Nanobody design against the competence protein ComFB

This site on ComFB, from an Acidobacteriota bacterium, posed a problem of mixed chemistry. Its largely helical surface set leucine, valine and methionine among charged side chains, so a binder had to cover nonpolar patches without stranding the charges beside them. Nothing was measured: all structures and outcomes came from computational prediction.

Target sequence: MSDASTDRVPDGNAQTSPAAQGEMRRVLGHSLDRIRNAVEVLACRMLEQKLEKCPEIDKSRESIEDMYCLALNRVPSLYYHSTTSFAMRLEEQGPPSDILEALDKAIDYAILKVGQNPPSRYRD

Starting nanobody: QVQLVESGGGLVQAGGSLRLSCAASGNFLILNTVGWYRQTPGSQRELVATIKLWYPSDAGNTNYVDSVKGRFTISGDNAKNTVYLQMSSLKPEDTAVYYCNLKRRLFLGDERRNYWGQGTQVTVSS

Modelled complex:
């Protein structure tokens, strides 16, 4: 009735693994997953706080994902190694003001643009 | 190291005004929640007002306990790393030690920390 035994997975394409996303960021066998973009965390917090003040804006997962992507594509990245002196300084002194200003403007733009053309189920 | 320094307390007559300040030692207030609490002897600390700061400066979501609505205003100045409590129409019931509180989400690791100032005495005479 059922072929419950799957000793072999055909082709590498059929393999699904919890680490599949992590393997895209490897160089010579070294994972780069410790490298973080500080703007990603700041964007999450700033977008959340701004949306709390916008009750009429669609807050579906798709809309939030669109806002996040639009904002991140308009702000310079701020990459760090989690154990570096820069990362420690970020926690001790807070984010640089120029990055916060750029991100604030980018998120306002993203909220406006997505609010004018929100995603829908029929766009899939 | 996070330091919160309160100032602006003192003695004032009923109906008067005071402005409390809570200055942070670094850019810790942005994207975090700052609050003012007050305490009288023999009682637990009572929330007075909170502000959730965001960029740009002074924008935030504020909340007040009912007994101070319309009389107290909490505000922030992110450029100065400072939060204020403007107190007006003061009543003897407002007499207390006022504490600044920072509820901080660490940027790395998403850890949450809670910090208190030393307190500043506000005394409202009748």
């Amino acid at each position: 009735m059922s072929d419950a035994s799957t000793d072999r997975v055909p082709d590498g394409n059929a393999q699904t693994s919890p680490a599949a996303q992590g393997e895209m960021r490897r160089v010579l066998g070294h994972s780069l997953d410790r490298i973080r973009n500080a703007v990603e965390v700041l964007a999450c917090r700033m977008l959340e706080q701004k949306l709390e003040k916008c009750p009429e804006i669609d807050k579906s997962r798709e809309s939030i994902e669109d806002m996040y992507c639009l904002a991140l594509n308009r702000v310079p990245s701020l990459y760090y190694h989690s154990t570096t002196s820069f990362a420690m300084r970020l926690e001790e002194q807070g984010p640089p003001s120029d990055i916060l200003e750029a991100l604030d403007k980018a998120i306002d733009y993203a909220i406006l643009k997505v609010g004018q053309n929100p995603p829908s189920r029929y766009r899939d | 190291q996070v330091q919160l320094v309160e100032s602006g307390g003192g003695l004032v007559q009923a109906g008067g005004s005071l402005r409390l300040s809570c200055a942070a030692s670094g850019n810790f207030l942005i994207l975090n929640t700052v609050g003012w609490y007050r305490q009288t002897p023999g009682s637990q600390r009572e929330l007075v007002a909170t502000i959730k700061l965001w960029y740009p400066s002074d924008a935030g979501n504020t909340n007040y306990v009912d007994s101070v609505k319309g009389r107290f205003t909490i505000s922030g100045d992110n450029a100065k790393n400072t939060v204020y409590l403007q107190m007006s129409s003061l009543k003897p019931e407002d007499t207390a030690v006022y504490y600044c509180n920072l509820k901080r989400r660490l940027f790395l690791g998403d850890e949450r920390r809670n910090y208190w100032g030393q307190g500043t005495q506000v005394t409202v005479s009748s």

Numbering runs sequentially along each chain, not by an antibody scheme. Initially, CDR3 lay against the target's Arg45 and Glu91, while CDR1 and CDR2 reached its Met46, Gln49 and Leu100. Each round mutated the best design so far and was compared with it.

1. The predicted effect of K52Q and P56R, in CDR2, was reduced binding. The binder's Arg56 gained a salt bridge to the target's Asp104, but its Gln52 could not keep the lysine's bridge to the target's Glu52. Backbone hydrogen bonds to the target's Gln93 and Arg45 also disappeared, and these losses may have outweighed the gain.

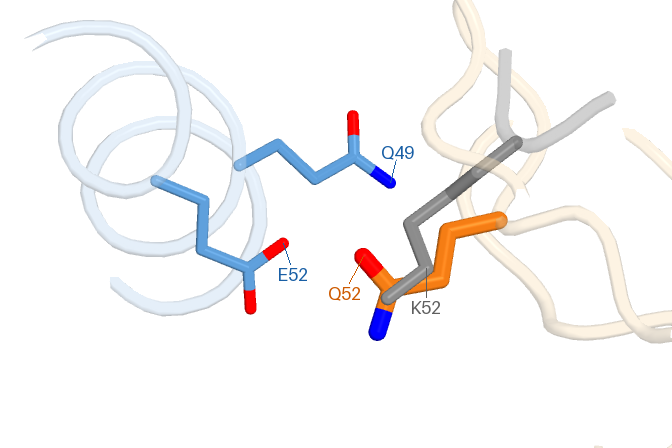
K52Q beside the target's Gln49 and Glu52, with the old side chain gray, the new one orange and target residues blue. These views use one predicted model apiece and draw its polar contacts as dashes; some don't hold up in repeat predictions, and the text doesn't count them.

2. With F28H in CDR1 and R105W in CDR3, modelled binding appeared diminished. The binder's His28 rested against the target's Gln93 and Gly94. Tryptophan at 105 removed a like-charge pairing with the target's Arg45, but also gave up the packing and backbone hydrogen bond there, which perhaps mattered more.

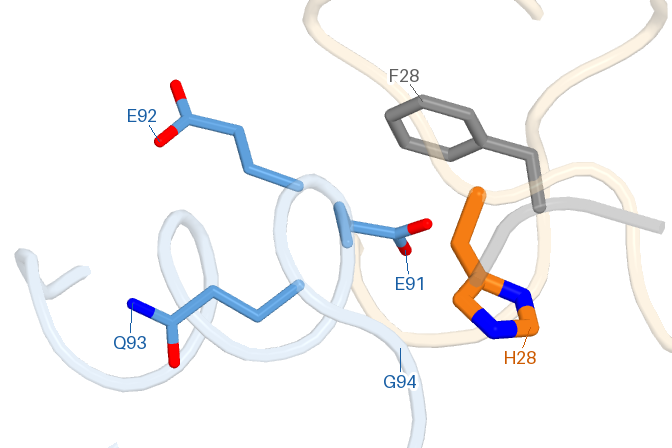
F28H with target residues Glu91 through Gly94.

3. By the model's reckoning, F28V alone bound about as well as the best design so far, which was retained. Phenylalanine had only grazed the target's Glu91 to Gln93, and valine leaned on Glu92. The aromatic ring seemed dispensable.

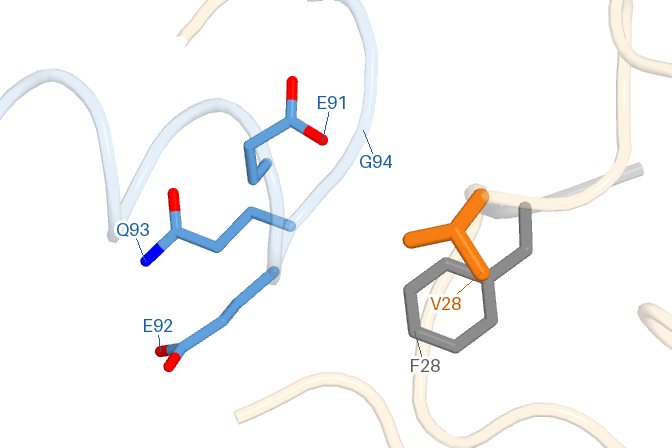
F28V beside the target's Glu91 through Gly94.

4. For N32Y, in CDR1, computed binding was far weaker. The asparagine had merely brushed the target's Gln49, and the variant could not be placed reliably. A bulky ring may have disturbed the loop, but the contacts did not explain the result.

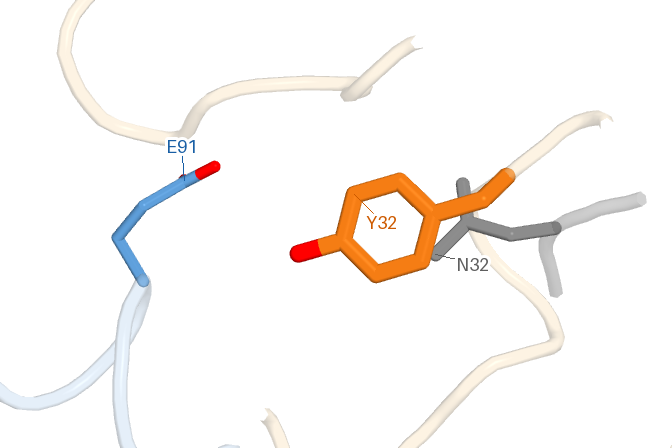
N32Y near the target's Glu91.

5. L31V with F107Y was predicted to disfavor binding strongly, leaving no dependable model of the complex. The binder's Leu31 had covered the target's Met46, and its Phe107 had nestled against the target's Val41, Leu42, Leu90 and Glu91. Either shortening the leucine or burying a hydroxyl could have been responsible.

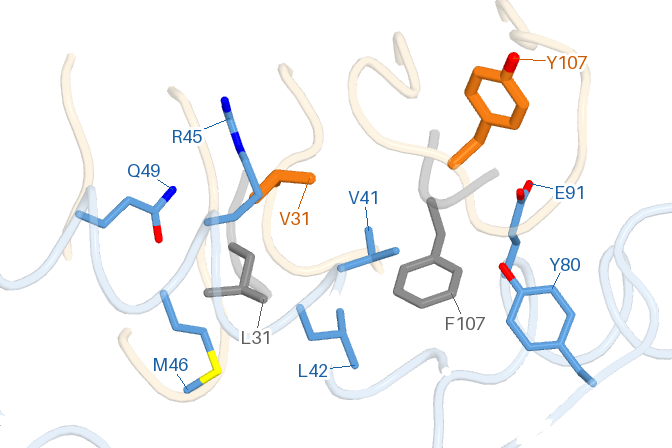
L31V and F107Y with target residues including Val41, Leu42, Met46 and Glu91.

6. The predicted effect of N27I with F107Y was a large reduction in binding, again with an uncertain placement. The binder's Asn27 had bonded to the target's Gln93 through backbone atoms, which isoleucine also has. Suspicion therefore fell on the tyrosine shared with round 5, though it was never tried alone.

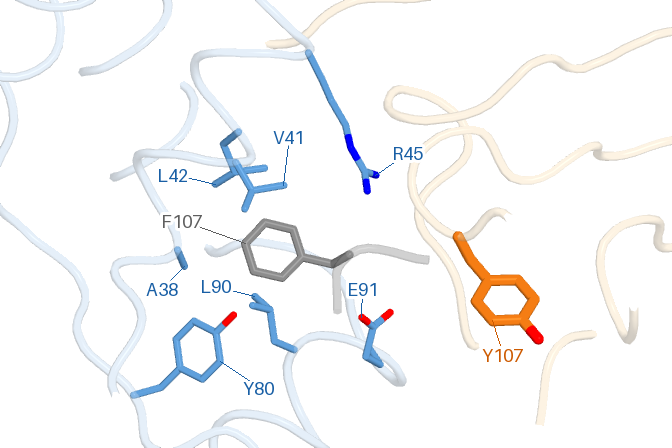
F107Y, laid onto the earlier design's pose, among the target's Val41, Leu42, Leu90 and Glu91.

7. With Y55M, in CDR2, modelled binding appeared greatly diminished, and no convincing arrangement emerged. The tyrosine had spanned the target's Met46, Leu100, Glu101 and Asp104. Flexible methionine may have supported this loop less well.

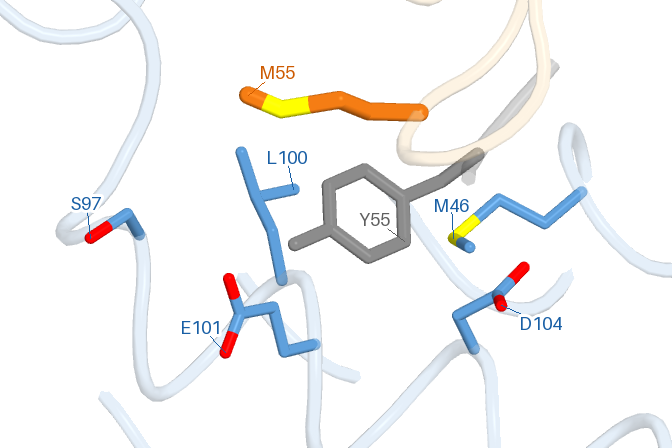
Y55M with the target's Met46, Leu100, Glu101 and Asp104.

8. The model rated L108V, in CDR3, a weaker binder. Valine kept the backbone hydrogen bond to the target's Glu91 and touched Ala87 and Met88, but no longer reached Tyr80. The binder's Arg105 and Leu106 also lost their backbone bonds to the target's Arg45. Leucine's extra length probably helped seat the loop.

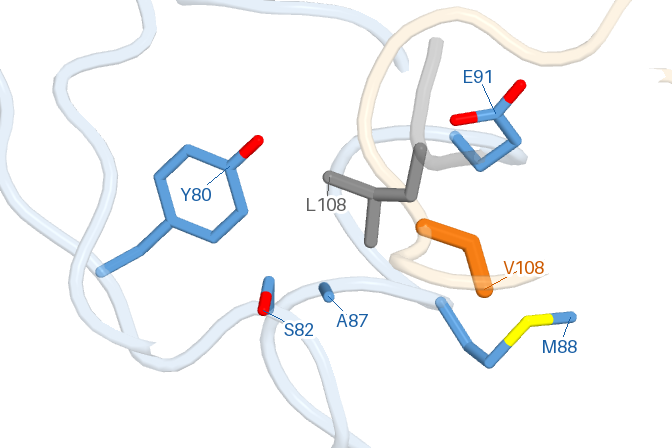
L108V beside the target's Tyr80, Ala87, Met88 and Glu91.

9. Computed binding for F107K was far weaker, with no trustworthy pose. Lysine presumably brought a charge into the nonpolar patch formed by the target's Val41, Leu42 and Leu90, where shedding its water would be costly.

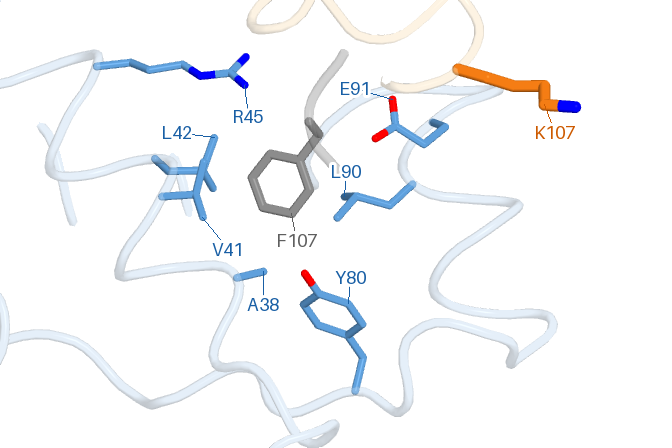
F107K, laid onto the earlier design's pose, near the target's Val41, Leu42 and Leu90.

10. F107L was predicted to favor binding and was carried forward. Leucine kept contact with the target's Leu42 and Leu90, added Pro95 and preserved the backbone bond to Glu91. The binder's Leu108 also reached the target's Ala38 and Leu90, although its Lys52 lost the salt bridge. A smaller, still nonpolar side chain apparently let CDR3 settle more closely.

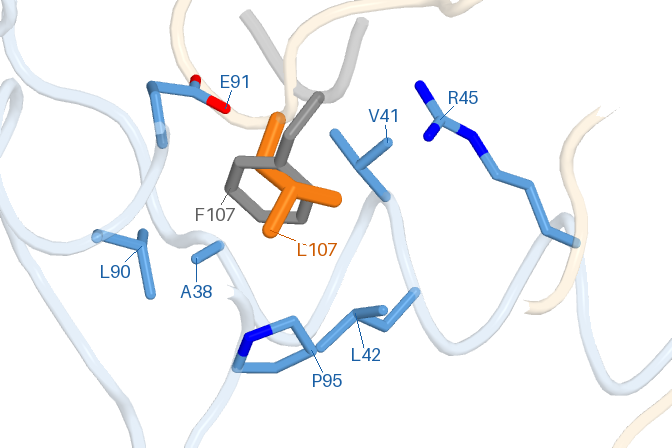
F107L with the target's Leu42, Leu90, Glu91 and Pro95.

11. The predicted effect of L53G and W54M, in CDR2, was improved binding, and both were kept. The binder's Leu53 had by then no persistent contact, and glycine added little. Methionine gave up the tryptophan's packing on the target's Gln49 and Lys53. Meanwhile, CDR1 gained contacts with the target's Leu42, Gln93 and Gly94, so the benefit may have been indirect.

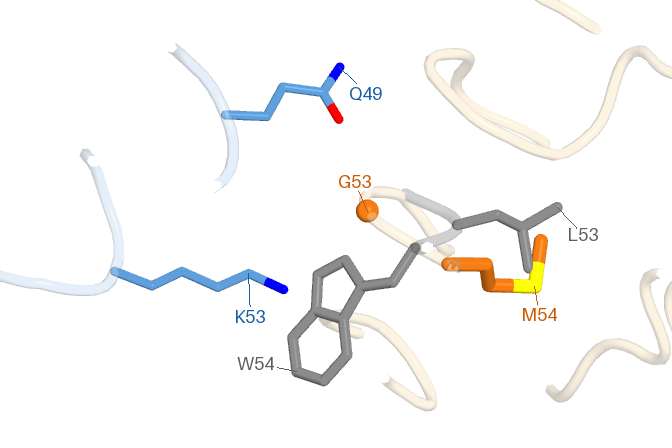
L53G and W54M near the target's Gln49 and Lys53, with the old binder laid onto the new pose.

12. With S57F and L108D, modelled binding appeared diminished. The binder's Ser57 had hydrogen-bonded to the target's Asp104 and Asp108, whereas phenylalanine found no lasting partner. Aspartate at binder position 108 formed a salt bridge with the target's Arg36 but abandoned the packing on Tyr80, Ser82 and Ala87. Either loss could have outweighed the new bridge.

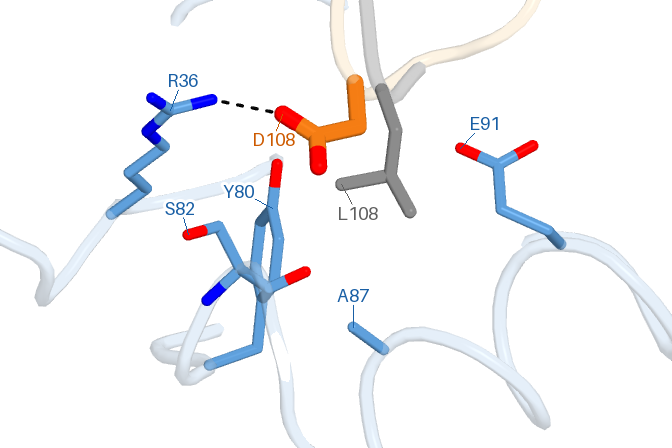
L108D with the target's Arg36, Tyr80, Ser82, Ala87 and Glu91.

13. By the model's reckoning, F28N bound more weakly. Asparagine added hydrogen bonds to the backbone of the target's Glu91 and Glu92, but the binder's neighboring Asn27 lost its own to Gln93 and Pro95. The new bonds seemed to displace a better arrangement.

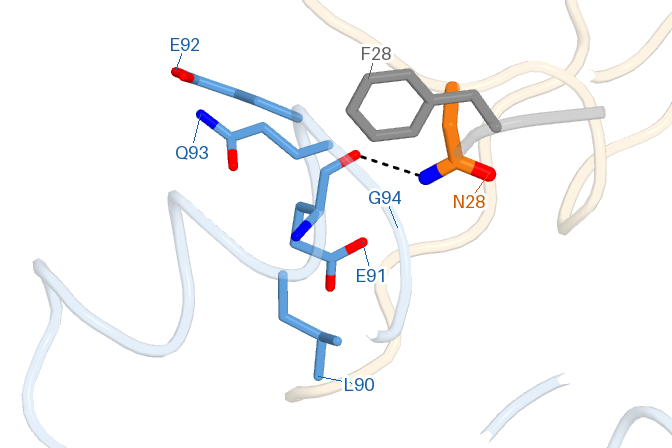
F28N beside the target's Leu90 through Gly94.

14. Computed binding for F28Y with I30A was weaker. Tyrosine hydrogen-bonded to the backbone of the target's Glu92 but left Gln93 and Gly94. Alanine scarcely reached the target's Leu100, which isoleucine had covered, and the binder's Leu31 lost its packing on the target's Arg45. Reduced packing was a plausible cause.

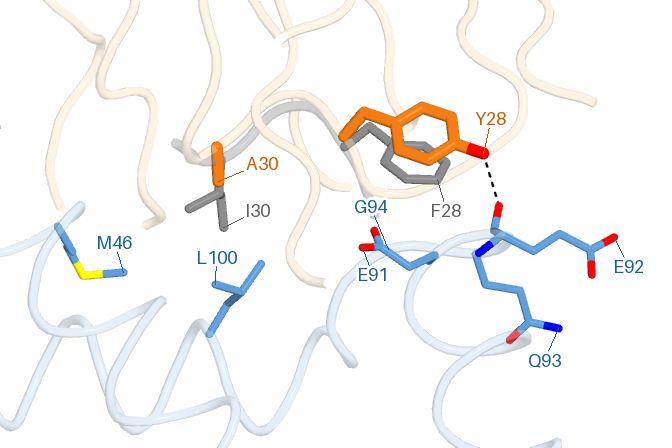
F28Y and I30A with the target's Glu92, Gln93, Gly94 and Leu100.

15. L106I with L107R, in CDR3, was predicted to disfavor binding strongly. Isoleucine lost the backbone bond to the target's Arg45, while arginine kept the one to Glu91 but vacated Val41, Leu42 and Leu90. This echoed F107K, suggesting that charge suited the patch poorly, although the isoleucine may have contributed.

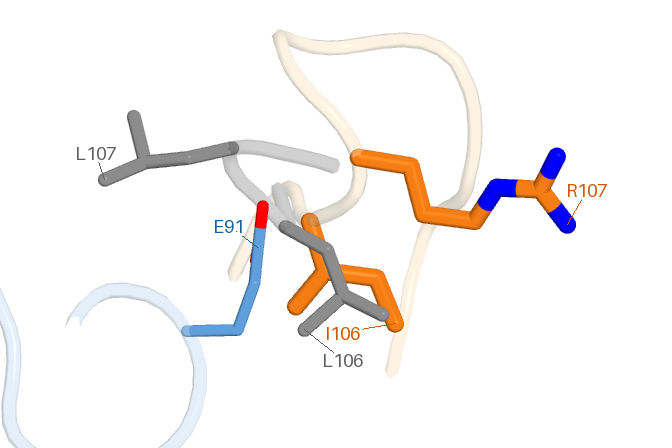
L106I and L107R near the target's Glu91, with the old binder laid onto the new pose.

16. The predicted effect of L31F and R104K was reduced binding. Phenylalanine extended its packing to the target's Leu100 but lost a backbone bond to Gln49. Lysine still bonded to the backbone of the target's Glu91, but without arginine's salt bridge. The binder's Asn27 also lost its hydrogen bonds, so several causes were possible.

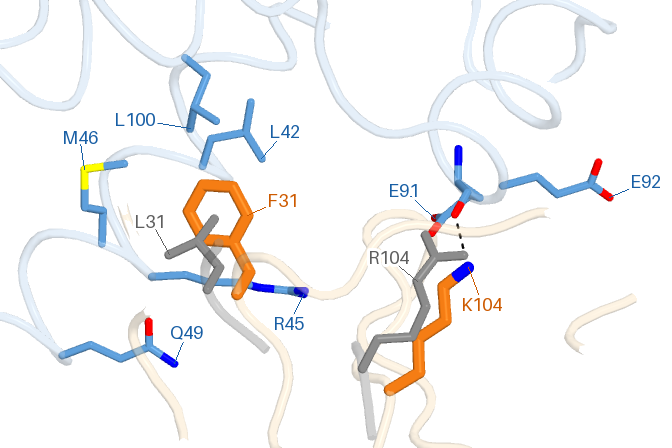
L31F and R104K with target residues including Met46, Gln49, Glu91 and Leu100.

17. With F28V and Y55I, modelled binding appeared enhanced, and both were kept. Valine only skimmed the target's Glu91 to Gly94. Isoleucine retained the tyrosine's contact with the target's Met46 but dropped Gln49, Lys50 and Asp104, while the binder's Gly53 gained a backbone bond to Gln49. F28V had been neutral earlier, hinting that Y55I mattered, but neither was tried alone in this background. Isoleucine's branching, or the altered neighbors, might explain the contrast with Y55M.

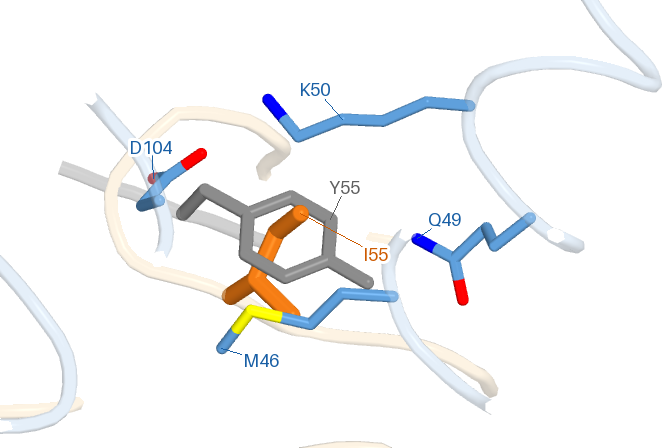
Y55I with the target's Met46, Gln49, Lys50 and Asp104.

The best design overall carried F28V, L53G, W54M, Y55I and F107L. It was predicted to bind far better than the starting nanobody, with a confidently modelled interface.

Final nanobody: QVQLVESGGGLVQAGGSLRLSCAASGNVLILNTVGWYRQTPGSQRELVATIKGMIPSDAGNTNYVDSVKGRFTISGDNAKNTVYLQMSSLKPEDTAVYYCNLKRRLLLGDERRNYWGQGTQVTVSS

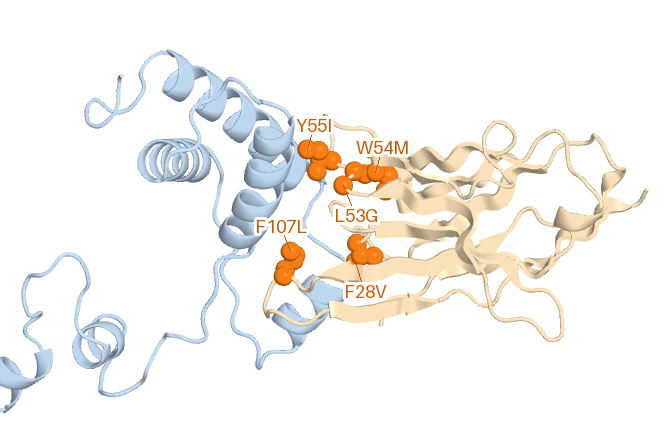
The final complex, with the target pale blue, the binder pale orange and side chains that differ from the start as orange spheres.

The predictions favored a CDR3 whose residues 104 to 108 hydrogen-bonded to the target's Arg45 and Glu91, largely through backbone. They preferred leucine at binder position 107, against the target's Leu42, and at 108, reaching its Tyr80 and Ala87. Arginine at 104 supplied a salt bridge, and arginine at 105 packed on the target's Arg45 despite their like charges.

Elsewhere, the favored design used aliphatic side chains at binder positions 30, 31 and 55 to cover the target's Leu100 and Met46. Its Asn27 bonded to the target's backbone at Gln93 and Pro95, and its polar Ser57 and Asp58 met the target's Asp104 and Lys53, respectively. Aromatic rings were not required at 28, 54 or 55.

The predictions argued against positive charge and probably tyrosine at binder position 107, valine at 108, tyrosine at 32, asparagine at 28 and, in the starting loop, methionine at 55. New salt bridges or hydrogen bonds did not ensure better predicted binding when established contacts were lost.